Target: WXG100 family type VII secretion target, from Novacetimonas (the sequence may be one domain of it): MTDTTQLVSALEGYITALSRNNGAMEQSFGELERSWRALSMVYHGNGAEQFATMFGGSMRKMQECSAMMNLIQHKLKERLEYLRQLDTPGGA

Starting binder, a 90-residue minibinder: KKAKKALKRIKKLLERLIKLYGKMVEKAAKIIDDDDDDDDDDDDDDDDDDDISLYIKFAKLEEKAMDDLFDFLEEEVDELELEEKSGKKD

The two are predicted to dock like this:
């Protein structure tokens, strides 16, 4: 019995879900940045300055989280490829 | 007014990002959970689990920061709407 087949299937599904969700996060992040730029043209005052400070901090953290997830996805894809080589049938 | 429309769009984007971070944490936790009960669990010092655990910590902190931002914007929109409705001059 090979647990490798179950591992490959689970890992493949996991990487797919992570990649899809991370892509959606990056897209939403781009939309957020553009919306913030549009807001800063028309929204001024003490509340706007407070928001800008909070948003800037959150933006840096989002970029860090995205970088970490990209690295994790890369490592998991390498592991998936290794497991696929082991799972290849020997009876070609 | 354009400011109010932009604020509401940013609120929707924050809500969407909060949901996405929650899903990412869930998926990352499942990777760690699936790794626990294998027969070869002591054979290698794999640092993937450490990286994933760190991501989960950061993602949870960012989710909370976004929730605080969302609440802040909700109050700002409510204040803008009250000012428009009241029509107050000083």
């Amino acid at each position: 019995m090979t647990d490798t087949t179950q591992l490959v299937s689970a890992l493949e599904g996991y990487i797919t879900a992570l990649s899809r969700n991370n892509g959606a996060m990056e897209q939403s992040f781009g939309e957020l940045e553009r919306s913030w730029r549009a807001l800063s043209m028309v929204y001024h005052g003490n509340g706007a300055e407070q928001f800008a400070t909070m948003f800037g901090g959150s933006m840096r953290k989002m970029q860090e989280c995205s970088a970490m997830m990209n690295l994790i996805q890369h490592k998991l894809k390498e592991r998936l490829e290794y497991l696929r080589q082991l799972d290849t049938p020997g009876g070609a | 007014k354009k400011a109010k429309k932009a604020l509401k769009r940013i609120k929707k984007l924050l809500e969407r990002l909060i949901k996405l971070y929650g899903k990412m944490v869930e998926k990352a936790a499942k990777i760690i959970d699936d790794d626990d009960d294998d027969d070869d669990d002591d054979d290698d010092d794999d640092d993937d689990d450490d990286d994933i655990s760190l991501y989960i910590k950061f993602a949870k902190l960012e989710e909370k920061a976004m929730d605080d931002l969302f609440d802040f914007l909700e109050e700002e929109v409510d204040e803008l709407e009250l000012e428009e409705k009241s029509g107050k001059k000083d």

The structures and the verdicts on binding below are all computed, and no experiment stands behind any of them.

Trial 1: K23→Y + D35→L

How does the K23→Y + D35→L variant stack up against the parent sequence, here the starting design, on binding?

Prediction: Ahead of it, plainly, in the modelled ranking. Both positions are on the binder's helix 1, and neither K23 nor D35 has a lasting contact with the target. Y23 now rests against the target's N21, and L35 lies against its R79. Nearby, the binder's unchanged I31 reaches the target's L76, and its D34 meets Y14. A likely reason is that two idle charged side chains give way to ones better suited to packing. The two arrive together, so neither can claim the gain. Both are carried forward.

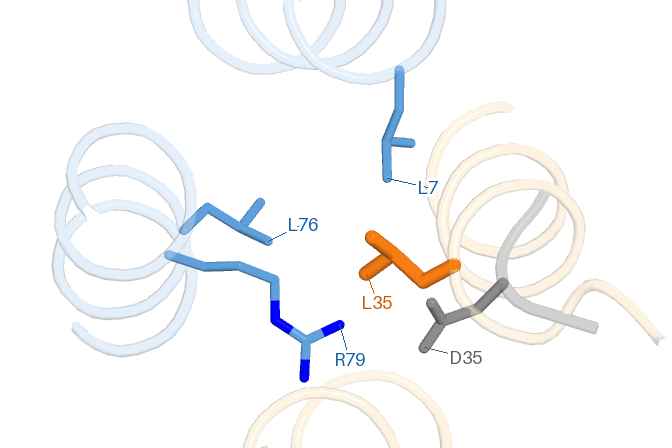
Close-up of D35→L, with the old side chain in gray, the new one in orange and the target's L7, L76 and R79 in blue. Throughout, dashed lines are the polar contacts of just the one model drawn; a bond that most other predictions lack is treated as absent in the text.

Trial 2: L20→Y + L35→D + D51→Y + F58→W

In what direction, if any, would L20→Y + L35→D + D51→Y + F58→W move binding to the target?

Prediction: Downward, by a plain margin in the computed ranking. In the parent sequence, L20 on helix 1 sits against the target's A24 and M25, and L35 against R79. On helix 2, D51 forms a salt bridge with K75, and F58 covers M68. In the variant none of the four keeps a lasting contact, and the whole binder settles into a different pose. With everything shifted at once, the contacts cannot say which substitution is responsible. The parent sequence stays as it was.

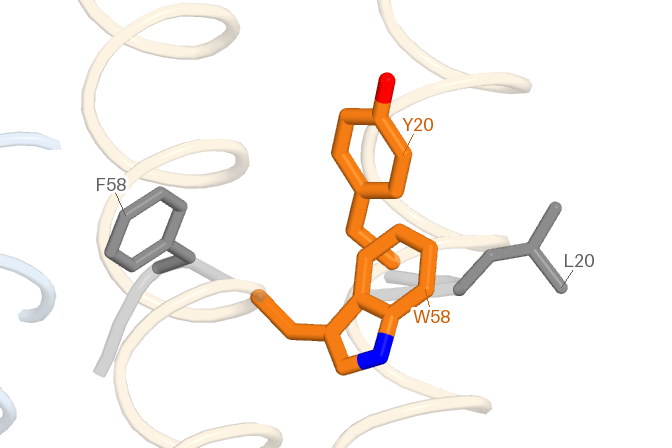
Close-up of L20→Y and F58→W, with the old binder laid onto the new pose and no target residue close enough to be drawn.

Trial 3: L7→M + E26→I + E62→R

Would you keep the L7→M + E26→I + E62→R variant or drop it?

Prediction: Drop it; binding is expected to suffer badly. L7, on helix 1, leans on the target's L39, while E26 on the same helix touches nothing for long. E62, on helix 2, hydrogen-bonds to the target's S58 and also lies against M62. The variant has no pose the model trusts, so there are no new contacts to read. One possible reason is charge: R62 puts a positive side chain near the target's K61, which is also positive. The other two substitutions may matter as well.

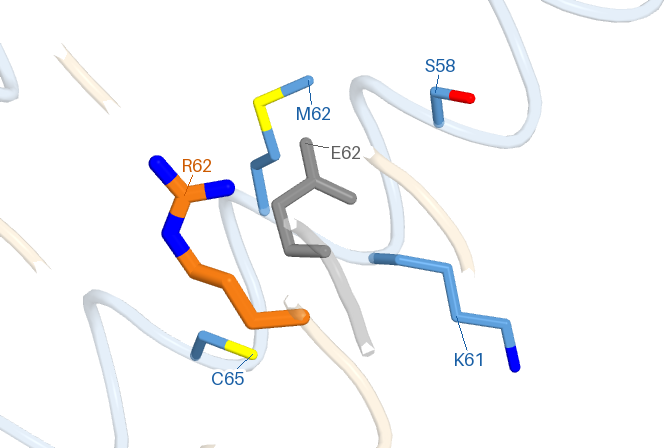
Close-up of E62→R, with the target's S58, K61, M62 and C65.

Trial 4: L69→M

How does the L69→M variant stack up against the parent sequence on binding?

Prediction: Ahead of it, plainly, by the model's reckoning. L69 sits on helix 2 against the target's F51, M54 and F55. M69 keeps all of these and adds S58. Elsewhere the binder's L17 and M66 reach the target's F29, while M66 and E62 let go of M62. Methionine's longer, more flexible side chain probably suits this mostly nonpolar patch. This is the only substitution, so the predicted gain belongs to it. It is carried forward.

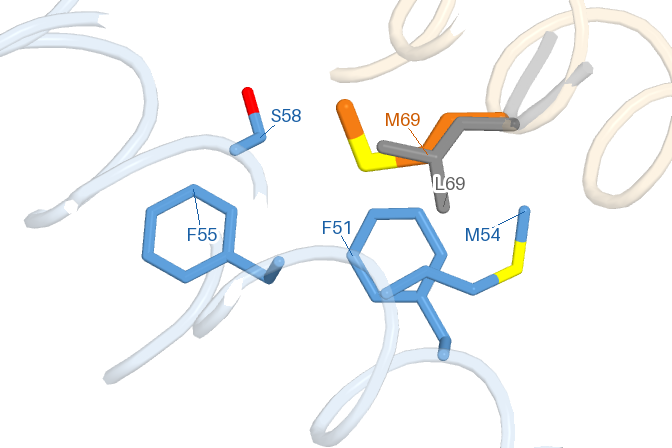
Close-up of L69→M, with the target's F51, M54, F55 and S58.

Trial 5: D34→Y + D48→Q + D51→I + L73→F

In what direction, if any, would D34→Y + D48→Q + D51→I + L73→F move binding to the target?

Prediction: No clear direction; modelled binding stays about level. On helix 1, D34 hydrogen-bonds to the target's Y14. Y34 still rests against Y14, adds L7, A10 and L11, and hydrogen-bonds to the backbone of L7. The rest are on helix 2. Q48 stays by K75 but loses D48's salt bridge with R79, I51 trades a salt bridge with K75 for contact with I72, and F73 keeps F51 and adds L39. The binder's own D38 now pairs with R79. The new nonpolar contacts may offset the lost charge pairs. None of the four is carried forward.

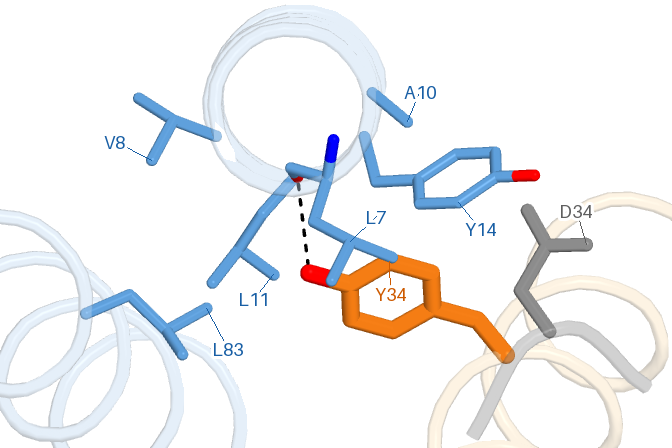
Close-up of D34→Y, with the target's L7, V8, A10, L11, Y14 and L83.

Trial 6: Y23→D + L54→H

Would you keep the Y23→D + L54→H variant or drop it?

Prediction: Either way; binding is not expected to shift much. Y23, on helix 1, rests against the target's N21, and D23 only grazes it. On helix 2, H54 covers the target's M68 just as L54 does, perhaps because histidine is still large enough to reach it. Elsewhere the binder's K27 gains contact with A17, and its D48 loses its packing against K75. The parent sequence stays.

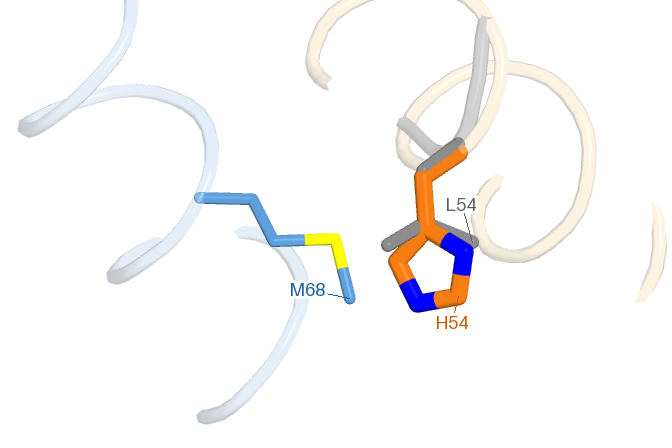
Close-up of L54→H, with the target's M68.

Trial 7: L7→R + D51→Y + A59→T

How does the L7→R + D51→Y + A59→T variant stack up against the parent sequence on binding?

Prediction: Behind it, plainly, in the computed ranking. R7, on helix 1, still lies against the target's L39. On helix 2, Y51 swaps the salt bridge with K75 for contact with I72, and T59 merely brushes C65, as A59 does. Further off, the binder's Y21 loses C65, I31 loses L18 and D48 loses its packing against K75. The missing charge pair at 51 may contribute, but I51 gives it up in trial 5 at no predicted cost, so the contacts do not settle the matter. Nothing is carried forward.

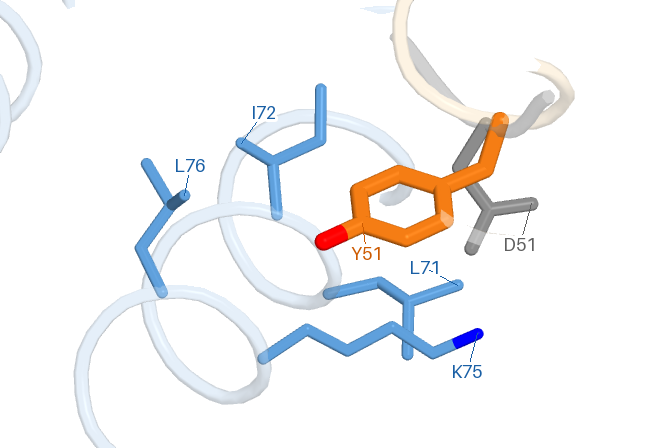
Close-up of D51→Y, with the target's L71, I72, K75 and L76.

Trial 8: I10→L + L20→V + M24→H + Y55→I

In what direction, if any, would I10→L + L20→V + M24→H + Y55→I move binding to the target?

Prediction: Downward, and steeply, according to the model. Three of these positions are on helix 1: I10 lies against the target's L32, S35, W36 and L39; L20 against A24 and M25; and M24 against L18, N21, N22, M25 and M69. On helix 2, Y55 covers C65, M68, M69 and I72. The variant finds no dependable placement on the target. All four positions are well buried in contacts, but nothing here shows which substitution does the harm. The parent sequence stays.

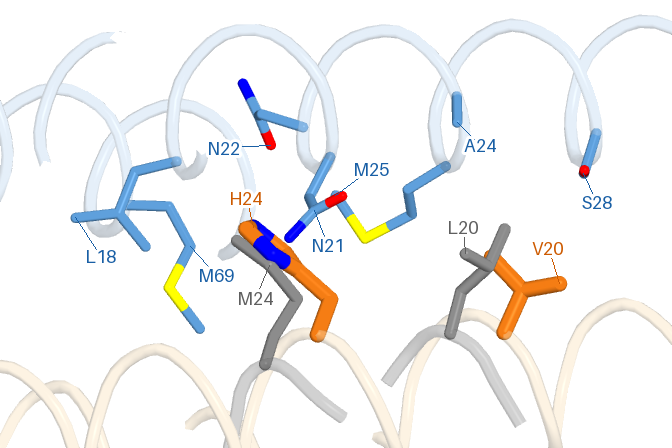
Close-up of M24→H and L20→V, with the target's L18, N21, N22, A24, M25, S28 and M69.

Trial 9: L17→Q + D34→W + Y55→I

Would you keep the L17→Q + D34→W + Y55→I variant or drop it?

Prediction: Either way; modelled binding is about the same. On helix 1, L17 lies against the target's M25, S28 and F29. Q17 instead hydrogen-bonds to S28 and to the backbone of M25, and touches L32 and M62. W34 stays against Y14, adds L7 and L11, and hydrogen-bonds to the backbone of L7. On helix 2, I55 keeps M68, M69 and I72 but gives up C65. Hydrogen bonds at 17 may make up for the lost packing. Y55→I is also in trial 8, and its tolerance here hints that the trouble there lies mainly elsewhere. The parent sequence stays.

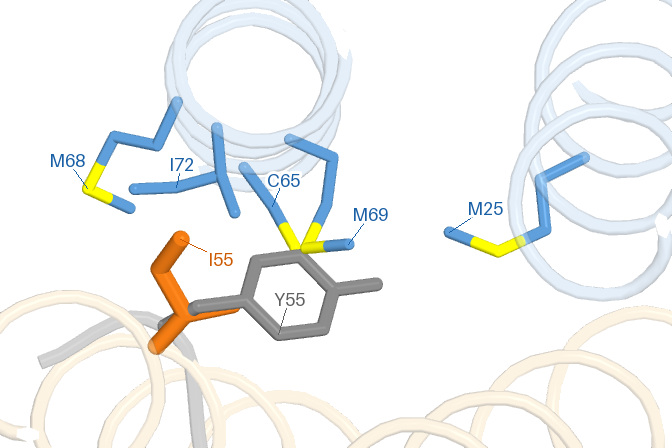
Close-up of Y55→I, with the target's M25, C65, M68, M69 and I72.

Trial 10: M24→N + F58→K + E62→R

How does the M24→N + F58→K + E62→R variant stack up against the parent sequence on binding?

Prediction: Far behind it in the computed ranking. M24, on helix 1, touches the target's L18, N21, N22, M25 and M69. On helix 2, F58 lies against E64 and M68, while E62 hydrogen-bonds to S58 and sits beside K61. The model cannot place this variant with any assurance. As in trial 3, R62 would set a positive charge near the target's positive K61, a plausible but unisolated cause. Nothing is carried forward.

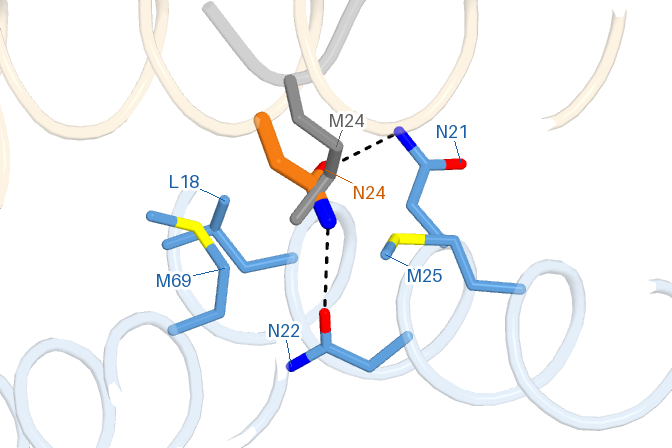
Close-up of M24→N, with the target's L18, N21, N22, M25 and M69.

Trial 11: R9→H + L20→S + I52→F + E62→K

In what direction, if any, would R9→H + L20→S + I52→F + E62→K move binding to the target?

Prediction: Downward, by a large modelled margin. On helix 1, R9 forms a salt bridge with the target's E31 and a hydrogen bond to S35, and L20 covers A24 and M25. On helix 2, I52 meets I72, and E62 hydrogen-bonds to S58 beside K61. Again no trustworthy pose emerges. K62, like R62 before it, would bring like charges together near K61, though three other substitutions share the blame. The parent sequence stays.

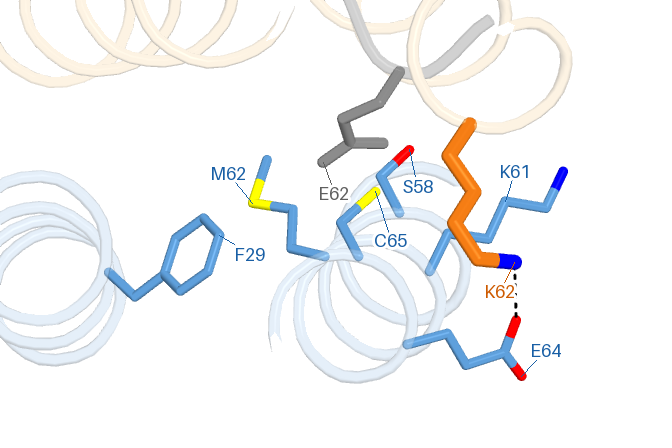
Close-up of E62→K, with the target's F29, S58, K61, M62, E64 and C65.

Trial 12: D51→K + L54→S + F58→A + M66→A

Would you keep the D51→K + L54→S + F58→A + M66→A variant or drop it?

Prediction: Drop it; binding is expected to suffer heavily. All four positions are on helix 2. D51 pairs with the target's K75, L54 and F58 both cover M68, F58 also touches E64, and M66 lies against F29. The model reaches no firm arrangement for the variant. A likely reason is lost packing, since three of the substitutions shrink large nonpolar side chains, but no one position can be singled out. The parent sequence stays.

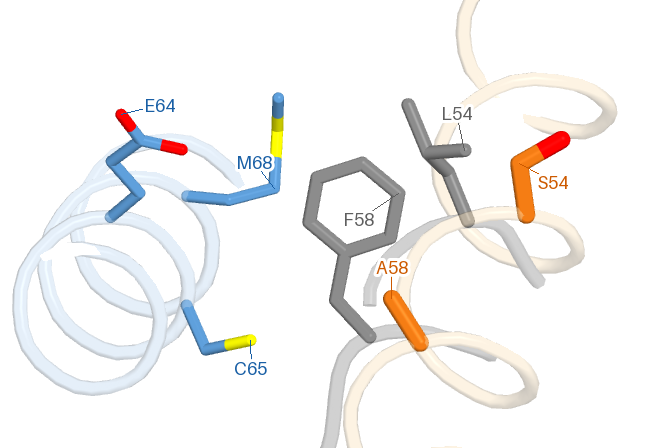
Close-up of F58→A and L54→S, with the target's E64, C65 and M68.

Trial 13: L13→I + M24→N + K30→R

How does the L13→I + M24→N + K30→R variant stack up against the parent sequence on binding?

Prediction: Ahead of it, plainly, in the modelled ranking. All three positions are on helix 1. I13 keeps the target's E31 and L32, and R30 keeps Y14. N24 gives up M24's broad packing for a hydrogen bond to N21, a polar partner that suits it. Elsewhere the backbone of the binder's L20 also hydrogen-bonds to N21, while I31 loses L18 and M66 loses F29. Credit cannot be divided among the three, but N24 is clearly tolerated here, so trial 10 probably fails through its other substitutions. All three are carried forward.

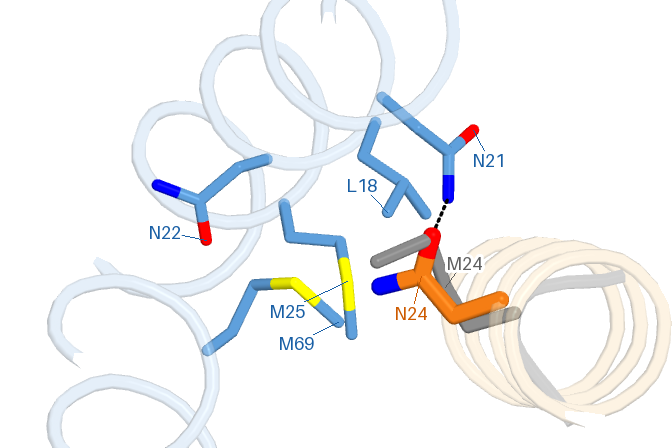
Close-up of M24→N, with the target's L18, N21, N22, M25 and M69.

Trial 14: F72→H + E76→D

In what direction, if any, would F72→H + E76→D move binding to the target?

Prediction: Downward, and sharply, by computation. Both positions are near the end of helix 2. F72 lies against the target's G47, Q50, F51 and M54, and E76 hydrogen-bonds to Y43. The variant yields no pose worth trusting. Histidine is more polar than phenylalanine, so it probably suits F51 and M54 less well, though the shorter D76 may also play a part. The parent sequence stays.

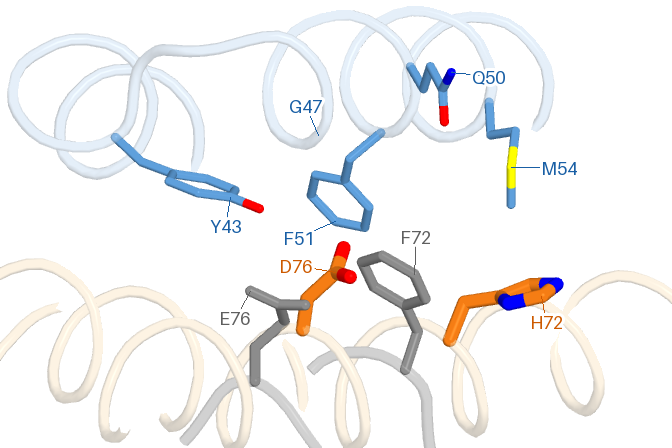
Close-up of F72→H and E76→D, with the target's Y43, G47, Q50, F51 and M54.

Trial 15: L7→H + Y23→K + D48→I

Would you keep the L7→H + Y23→K + D48→I variant or drop it?

Prediction: Either way; binding is expected to hold about level. On helix 1, H7 keeps the target's L39 but loses Y43, and K23 keeps N21 but loses A17. On helix 2, I48 gives up D48's salt bridge with R79, stays against K75 and gains L76. That new nonpolar contact may offset the lost charge pair. The binder's L35 also drops away from R79. Nothing is carried forward.

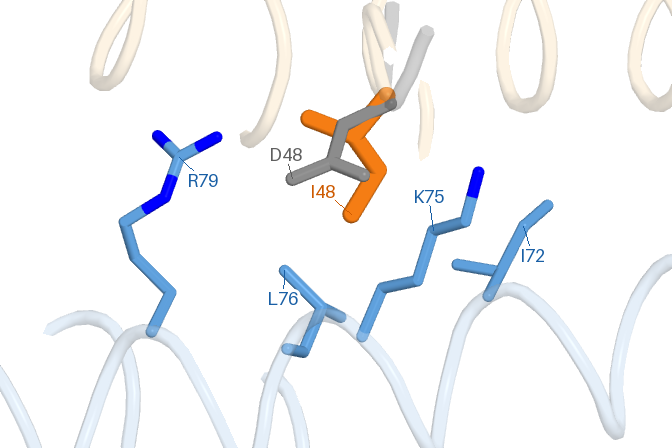
Close-up of D48→I, with the target's I72, K75, L76 and R79.

Trial 16: A6→R + D48→I + E62→A

How does the A6→R + D48→I + E62→A variant stack up against the parent sequence on binding?

Prediction: Ahead of it, plainly, as modelled. R6, on helix 1, keeps the target's L39 and adds A38. On helix 2, I48 makes the same exchange as in trial 15, and A62 loses the hydrogen bond to S58, only skimming K61, M62 and C65. The binder's Y21 gains M62. Unlike R62 or K62, A62 adds no positive charge beside K61, which may be why the loss of E62 is bearable here. The gain belongs to the set, and all three are carried forward.

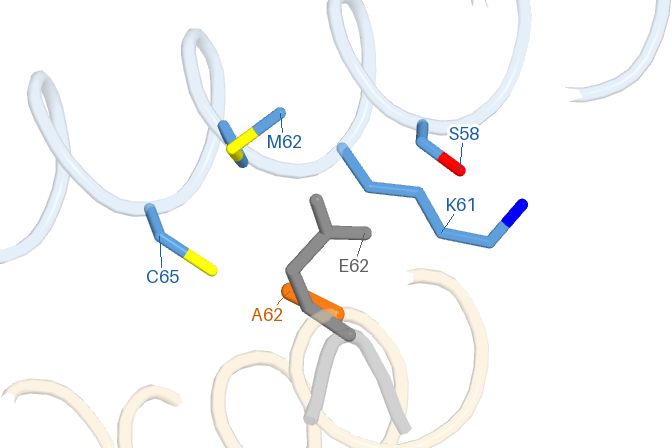
Close-up of E62→A, with the target's S58, K61, M62 and C65.

Trial 17: I10→V + L17→I + L20→Q + A65→S

In what direction, if any, would I10→V + L17→I + L20→Q + A65→S move binding to the target?

Prediction: Upward, plainly, in the computed ranking. On helix 1, V10 keeps the target's S35 and L39, and I17 keeps S28 and F29 while adding L32. Q20 stays against M25, keeps its backbone hydrogen bond to N21 and gains a hydrogen bond to S28, though it leaves A24. On helix 2, S65 hydrogen-bonds to S58, where A65 only packs. The polar side chains at 20 and 65 probably suit the target's serines, but no substitution is tested alone. All four are carried forward.

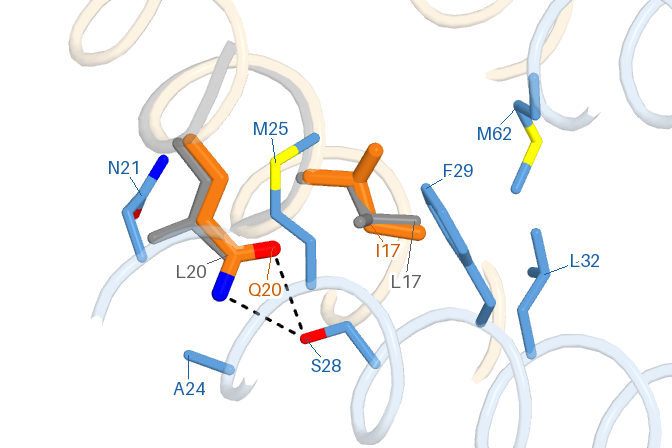
Close-up of L20→Q and L17→I, with the target's N21, A24, M25, S28, F29, L32 and M62.

Trial 18: D39→E

Would you keep the D39→E variant or drop it?

Prediction: Either way; binding is not expected to shift noticeably. Position 39 is in the loop between the helices, and neither D39 nor E39 holds a lasting contact with the target. The two also carry the same charge, so a flat result is unsurprising. The parent sequence stays.

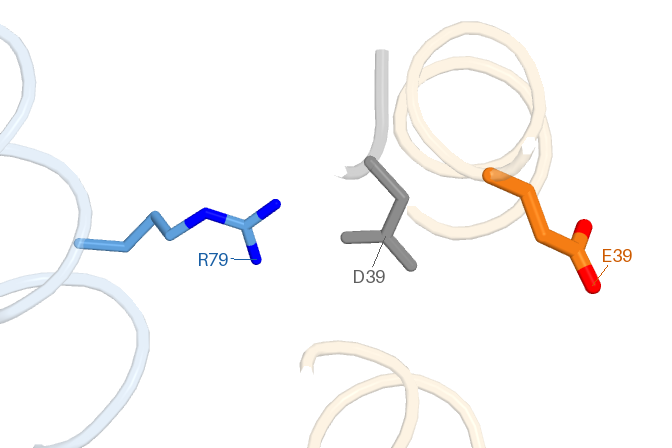
Close-up of D39→E, with the target's R79.

The best design

Which sequence comes out on top?

Prediction: The parent sequence as it stands after trial 17, modelled as far better than the starting design. It combines the substitutions of trials 1, 4, 13, 16 and 17: KKAKKRLKRVKKILERIIKQYGYNVEKAARIIDDLDDDDDDDDDDDDIDDDISLYIKFAKLAEKSMDDMFDFLEEEVDELELEEKSGKKD

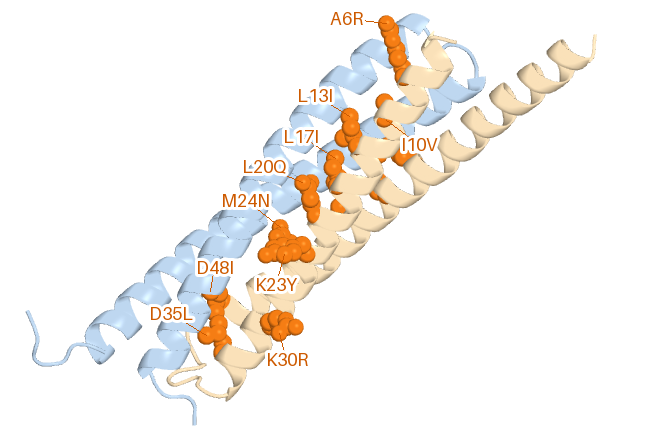
The whole final complex, with the target in pale blue, the binder in pale orange and the side chains that differ from the start as orange spheres.

What this target wants

What do the predictions favor in a binder for this target?

Prediction: They favor two helices with nonpolar side chains along the target's greasy surface. On helix 1, L7 and V10 meet L39, I13 and I17 meet L32, and Y21 meets M25, M62 and C65. On helix 2, I52 meets I72, L54 and F58 cover M68, Y55 spans C65 to I72, and M69 and F72 hold F51 and M54. M69 is the one gain tested alone.

Polar side chains fit where the target offers polar partners: Q20 near S28, N24 near N21 and N22, and S65 near S58. D51 pairs with K75, but I51 is also tolerated, so that salt bridge looks helpful rather than essential. Positions 23, 34 and 48 accept quite different side chains.

What should be avoided is a positive charge at 62, near K61: every variant with one falls far behind, though always in company. Replacing F58 with W, K or A also goes with losses, as does F72→H alongside E76→D. Position 20 fares poorly as Y, V or S and well as Q, again only in combinations, so these remain cautions rather than rules.